The starting design was an antibody Fv, a heavy chain (HC) paired with a light chain (LC), set against ribosome-binding factor A from Sulfurimonas sp. All structures and binding outcomes here came from computation, not measurement.

Target sequence: MTEAQIKLKRTESVLLELVPKALGQMNDKRLHELDILEVKCSRGKSDAKVYINPHQLKEQEKRDYLKLLRKARPIVETFCLKDQGWYRCPTFTFEFDEQLEKSKNIDDLFSKIAKRNKDEEEA

Starting design: VH: QVQLVQSGGGLVQPGGSLRVSCAASGFSLATSDMDWVRQAPGKGFEWVGRSTSLVGTVTTEYAASVRGRFTISRHTSEDLLYLELNTVKTEDTAVYFCARNEVIEDEDGRLFLLLLIWGQGTMVTVSS VL: DIQMTQSPSSVSASVGDRVIITCRASQGIDEGLAWYQQKPGRAPRLLIYDASNLLSGVPSRFSGRGSGTEFTLTINSLQPEDFATYYCQQVESSSTTFGGGTKVEIK

The predicted pose of the binder on its target:
Amino acid sequence: MTEAQIKLKRTESVLLELVPKALGQMNDKRLHELDILEVKCSRGKSDAKVYINPHQLKEQEKRDYLKLLRKARPIVETFCLKDQGWYRCPTFTFEFDEQLEKSKNIDDLFSKIAKRNKDEEEA
Amino acid sequence: QVQLVQSGGGLVQPGGSLRVSCAASGFSLATSDMDWVRQAPGKGFEWVGRSTSLVGTVTTEYAASVRGRFTISRHTSEDLLYLELNTVKTEDTAVYFCARNEVIEDEDGRLFLLLLIWGQGTMVTVSS
Amino acid sequence: DIQMTQSPSSVSASVGDRVIITCRASQGIDEGLAWYQQKPGRAPRLLIYDASNLLSGVPSRFSGRGSGTEFTLTINSLQPEDFATYYCQQVESSSTTFGGGTKVEIK
């Protein structure tokens, strides 16, 4: 692993710890419930994607959370700056982890197909 | 009318102690992040330390050259920041500046933590 | 620590001249560099942050360039109020360090 790759991984690890702490300091308790799965920084550390566990949230709830997170973004970034003494912080983008959600949907479909096939054999 | 007004300083013998003060005006010290930076005569700047206020907690950090000898403290009800210089050496001779960190947003929405508000400086001379 | 080397240490110039000041970092600092102006007996004044961003209220005759290890501050058409000492500062690491300064004097 190169020196640059090591530094990037360290930044991602630090942010994975700090983002939940920052959200937990906020008055809106809905932000306390979010499960932060991963932080991926761009090359050059200008941007960071923050991936959130979708759990069983409805699509409207996801949209509501994303609106709330966009308003909270500068507060979360300022927390990270001050906690680490950084001169600058990556700009955060919050996303629900769609790959996890897609995997669950596929598993559910296979379960329904298997149950349907078993029901037809018994009839 | 945000400003920092410094006082104290003067002559001190090696091994002695001295306190310099920084008074905040036009803002609350209780929620501000503050740095001390020094400049030896005819030389550039050296960062001395930082007092950070985050989520109701004040923490301090020091440059290796002064750690264990210098102490940053606050009298927040009076909006005063202090730097206590102990066990001073001749190489501590400098003008000492207090400065306030501010968060600035550029055109792309990126945040920066910058030293924008500076005090006028206080001369400390360590001499026999 | 990251060492910052400024050159020249001084320059004699006339009003209207173009002045170029160079700052070199001992290791890569991306764009994590600031430029300050200091007049005798005064606190420094921030001019440029993130290598090239001009702080609001700073005249457009000041500009900054560079990335990595080499950076320049340029003053296009020097004015009487620009006679001062200029310092660079690396801010990429938590252990921030300053250059030794460049004094701009009247010829």

Numbering runs sequentially along each chain, and residues without an HC or LC label belong to the target. HC CDR-H2 lay against helical residues Gln25, Phe79, Lys82 and Asp83, with HC Asp33 of CDR-H1 also meeting Lys82. HC CDR-H3 and LC CDR-L2 and CDR-L3 gathered around Tyr87 and Arg88 in a neighbouring loop.

The first mutant was HC R110G+L111R, in CDR-H3. HC Arg110 had rested on Ser46 and Arg88, close to the latter's like charge, and HC Leu111 on Pro74. Predicted affinity was essentially unchanged, so the start remained the running best. The glycine only grazed Thr91, while the new arginine formed a salt bridge with Glu77 and a backbone hydrogen bond with Cys89 but approached the positive Arg73. Gains and losses may have cancelled.

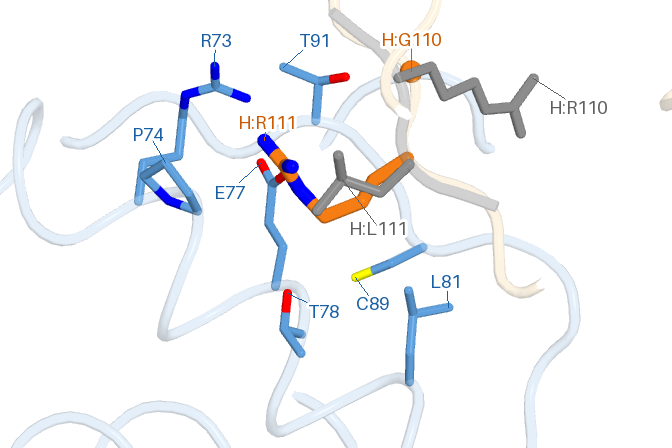
HC R110G+L111R near Arg73, Pro74, Glu77 and Thr91, with old side chains gray, new ones orange and target residues blue. These views use one predicted model apiece and draw its polar contacts as dashes; the text counts only contacts that most of the models share.

HC L113M replaced a CDR-H3 leucine whose contact was a backbone hydrogen bond with Tyr87. The mutant outperformed the start in silico and became the running best. Methionine kept that bond and added side-chain packing against Leu81 and Tyr87, probably because its longer, unbranched chain could bend to fit between them.

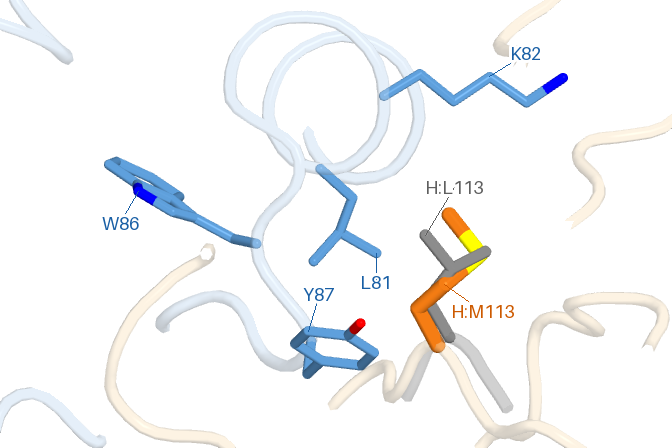
HC L113M with Leu81, Lys82, Trp86 and Tyr87.

HC S53H+V55A altered CDR-H2, where HC Ser53 had made a backbone hydrogen bond to Lys82 and HC Val55 had touched Gln25 and Phe79. The pair was expected to enhance affinity and was carried forward. Histidine preserved the bond, and alanine retained only Gln25. Elsewhere, LC Asp50 came to rest on Tyr87 and LC Ser94 on Gly85. The Fv may have settled differently, but neither change could be credited alone.

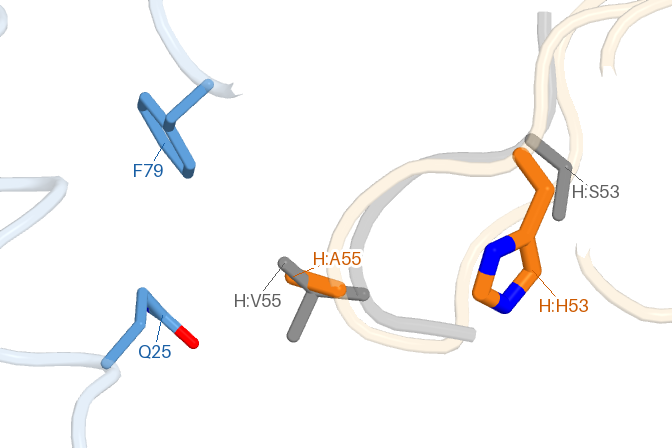
HC S53H+V55A with Gln25 and Phe79.

HC F112V shortened a CDR-H3 side chain that had lain against both Tyr87 and Arg88. This mutant was predicted to bind much more weakly than the running best. Valine reached only Arg88, and a salt bridge from LC Asp30 to that arginine disappeared. A broad aromatic ring was probably needed to cover both loop residues.

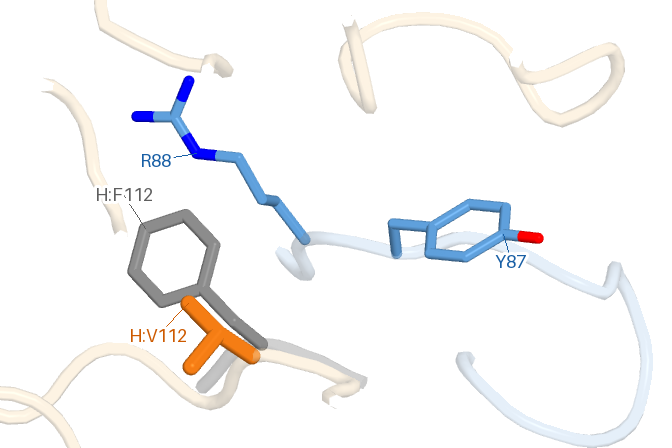
HC F112V with Tyr87 and Arg88.

HC L54F enlarged the CDR-H2 leucine seated on Phe79, Lys82 and Asp83. In silico, it underperformed the running best by a wide margin. Phenylalanine met the same residues, but HC Thr52 lost its packing on Lys82, and HC Met113 its packing on Lys82 and Tyr87. The rigid ring may have propped the surfaces apart.

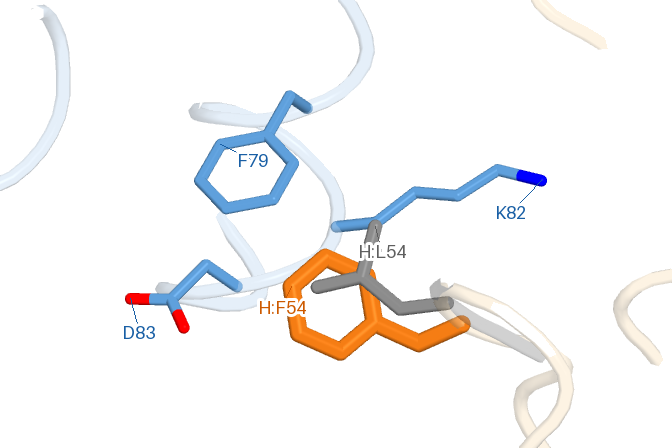
HC L54F with Phe79, Lys82 and Asp83.

HC L54E+LC D50N changed that same leucine along with the CDR-L2 aspartate, which had hydrogen-bonded to Tyr87 and paired with Arg88. Together they were expected to reduce affinity sharply. No reliable binding arrangement emerged. Placing a negative charge near Asp83 and removing one beside Arg88 were both plausible causes.

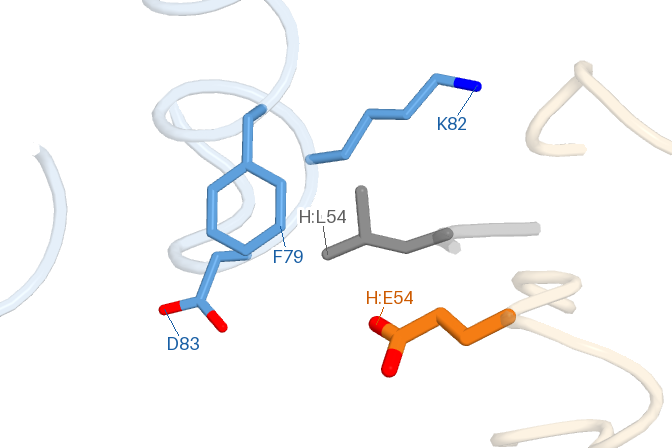
HC L54E, laid onto the earlier design's pose, with Phe79, Lys82 and Asp83.

HC L54K+L111Y again replaced the leucine on the Phe79 helix, together with HC Leu111, which had touched Pro74 and bonded backbone to backbone with Cys89. Far weaker binding was predicted, and the Fv could not be placed with confidence. Lysine might have been repelled by Lys82, or tyrosine might have been too bulky.

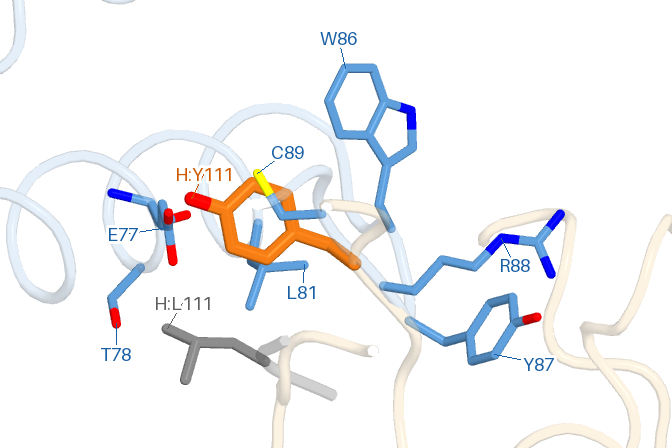
HC L111Y, laid onto the earlier design's pose, with Glu77, Thr78, Leu81 and Cys89.

HC L54Q put a neutral, polar side chain in place of the leucine spanning Phe79, Lys82 and Asp83. It underperformed the running best in silico. Glutamine kept Phe79 and Lys82 but lost Asp83. An amide was probably a poorer partner than leucine for the aromatic ring and the hydrocarbon stem of the lysine.

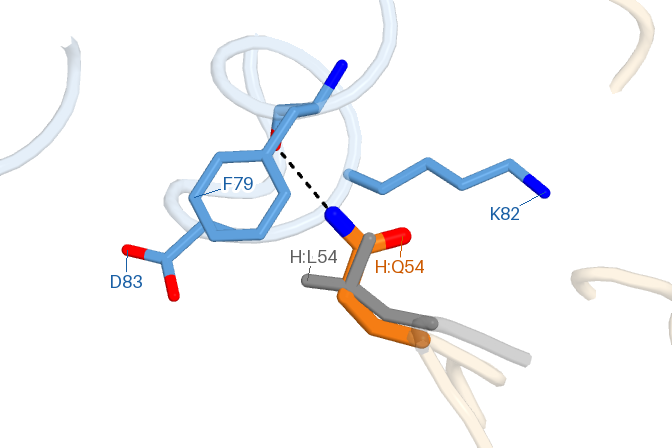
HC L54Q with Phe79, Lys82 and Asp83.

LC G32P replaced a CDR-L1 glycine that had made a backbone hydrogen bond to Tyr87. The change was expected to reduce affinity. Proline touched Tyr87 without the bond, and both LC Asp30 and LC Glu31 lost their salt bridges to Arg88. Proline lacks an amide hydrogen and restricts the backbone, which may have misaligned its acidic neighbours.

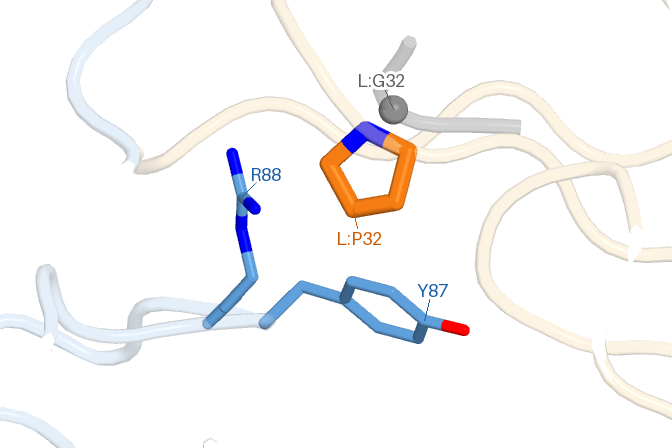
LC G32P with Tyr87 and Arg88.

HC D33G+L54I removed the aspartate that had formed a salt bridge with Lys82 and swapped the leucine on that helix for its isomer. The mutant was predicted to bind more weakly than the running best. Isoleucine retained the leucine's partners, but glycine made no lasting contact, and HC His53 lost its bond to Lys82. The weakened hold on Lys82 was a likely cause, though isoleucine's different branching could have contributed.

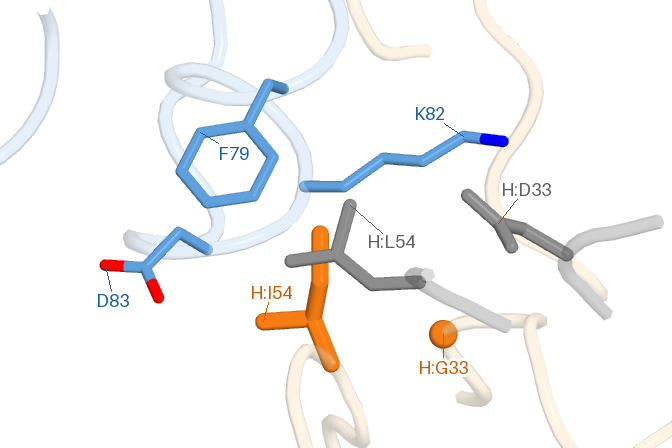
HC D33G+L54I with Phe79, Lys82 and Asp83.

HC D33S+LC D50L exchanged two aspartates, the first paired with Lys82 and the second with Arg88 and Tyr87. The result greatly underperformed the running best in silico and gave no dependable model of the complex. Taking a countercharge from each basic residue probably loosened both patches, although the two effects could not be separated.

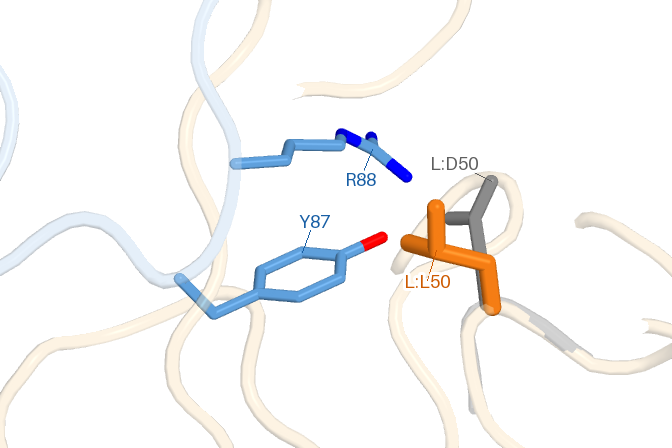
LC D50L, laid onto the earlier design's pose, with Tyr87 and Arg88.

HC R110N replaced the arginine that had rested on Ser46 near the like charge of Arg88. Weaker binding was predicted. Asparagine and HC Gly109 made backbone hydrogen bonds to Thr91, on a strand, but the Ser46 contact vanished, as did the bridges from LC Asp30 and LC Glu31 to Arg88. Arginine's reach may have been worth more than its repulsion cost.

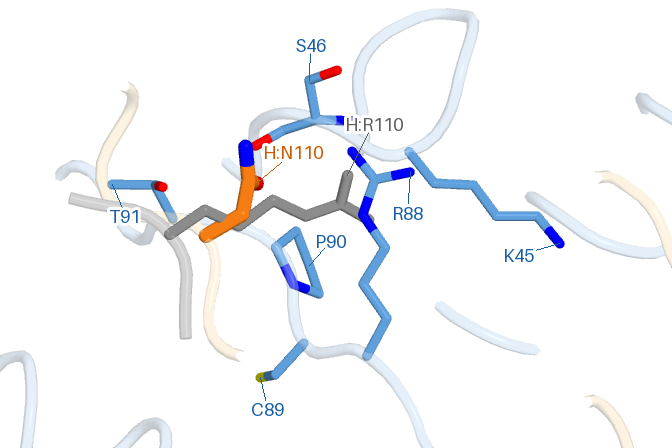
HC R110N with Ser46, Arg88 and Thr91.

HC M113F changed the methionine that, in the running best, lay on Lys82 and Tyr87. This was expected to lower affinity. Phenylalanine kept the packing and backbone bond with Tyr87 but missed Lys82, and LC Glu31 lost Arg88. Like the original leucine, the ring probably could not follow the surface as a flexible methionine did.

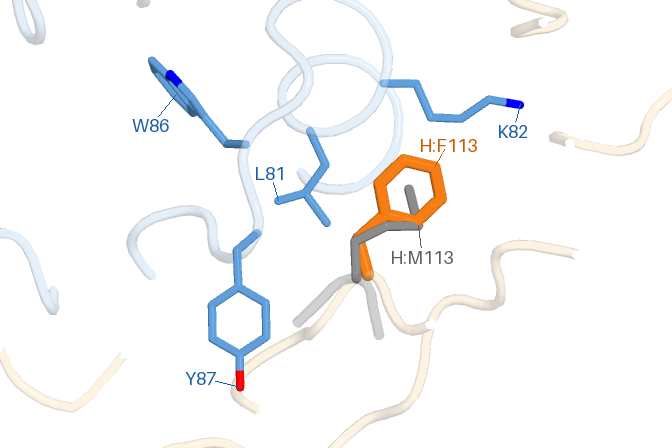
HC M113F with Leu81, Lys82, Trp86 and Tyr87.

HC T52R+L111Q replaced a CDR-H2 threonine resting on Lys82 and the leucine that met Pro74 and Cys89. The mutant was predicted to bind far more weakly, with no trustworthy placement on the target. A large positive side chain beside Lys82 was one suspect, and the loss of nonpolar contact with Pro74 another.

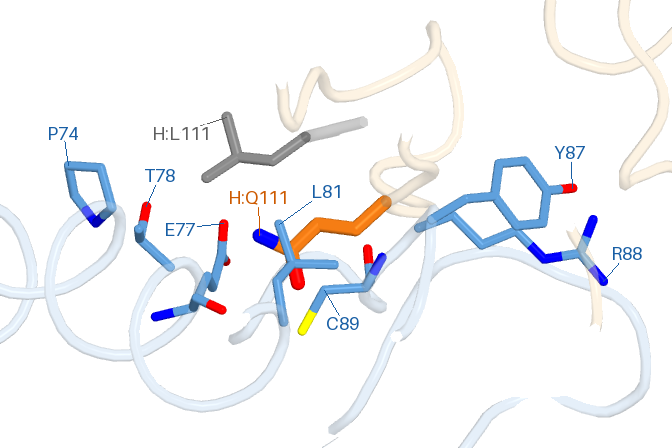
HC L111Q, laid onto the earlier design's pose, with Pro74, Glu77, Leu81 and Cys89.

LC V91L lengthened a CDR-L3 side chain that had touched Tyr87. It outperformed the running best in silico and took its place. Leucine still met Tyr87, while HC Arg110 gained a hydrogen bond to the Lys45 backbone and LC Asp30 lost Arg88. These contacts did not clearly explain the gain, but the extra carbon may have fitted more snugly against the ring.

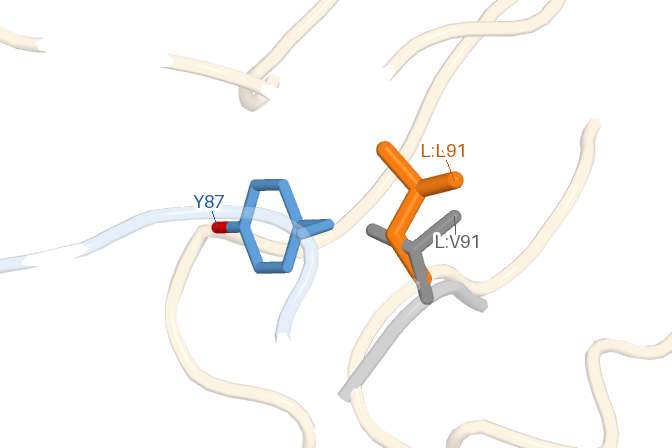
LC V91L with Tyr87.

HC R110S shortened the arginine that now lay on Ser46 and Arg88 and hydrogen-bonded to the backbones of Lys45 and Cys89. A large drop in affinity was expected. Serine merely brushed Arg88 and Thr91, again suggesting that reach mattered. Glycine had been tolerated here, but in the starting design and alongside HC L111R, which may have compensated.

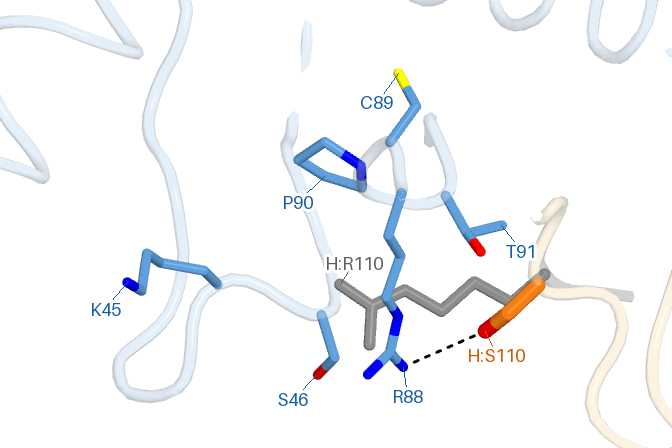
HC R110S with Lys45, Ser46, Arg88, Cys89 and Thr91.

The best design overall carried HC S53H+V55A+L113M and LC V91L. It far outperformed the start in silico, and its interface was modelled with confidence.

Final design: VH: QVQLVQSGGGLVQPGGSLRVSCAASGFSLATSDMDWVRQAPGKGFEWVGRSTHLAGTVTTEYAASVRGRFTISRHTSEDLLYLELNTVKTEDTAVYFCARNEVIEDEDGRLFMLLLIWGQGTMVTVSS VL: DIQMTQSPSSVSASVGDRVIITCRASQGIDEGLAWYQQKPGRAPRLLIYDASNLLSGVPSRFSGRGSGTEFTLTINSLQPEDFATYYCQQLESSSTTFGGGTKVEIK

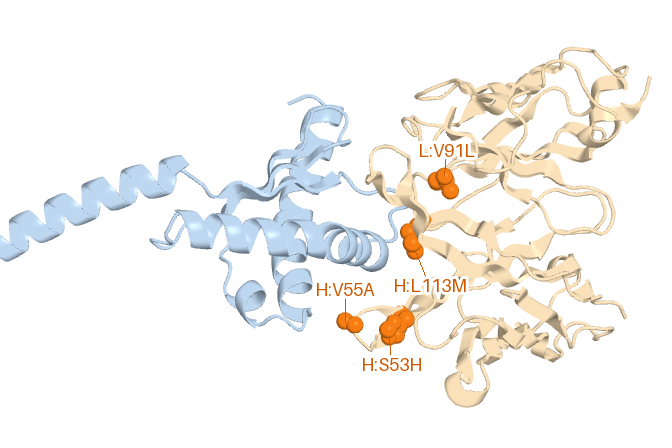
The final complex, with the target pale blue, the binder pale orange and side chains that differ from the start as orange spheres.

Taken together, the predictions favored a binder that held two patches. At the Tyr87 and Arg88 loop, they favored nonpolar cover from an aromatic ring at HC 112, a flexible methionine at HC 113 and leucine at LC 91. Glycine at LC 32 supplied a backbone bond, acidic LC Glu31 and LC Asp50 paired with Arg88, and the long HC Arg110 reached Lys45 and Ser46. On the helix bearing Phe79 and Lys82, they favored leucine at HC 54 and aspartate at HC 33, with histidine and alanine as a pair at HC 53 and 55.

The predictions disfavored phenylalanine at HC 54 or 113, glutamine at HC 54, proline at LC 32 and shortening HC 110 or 112 alone. Charges at HC 52 or 54 and removal of either aspartate also looked best avoided, though those were tested only in combinations.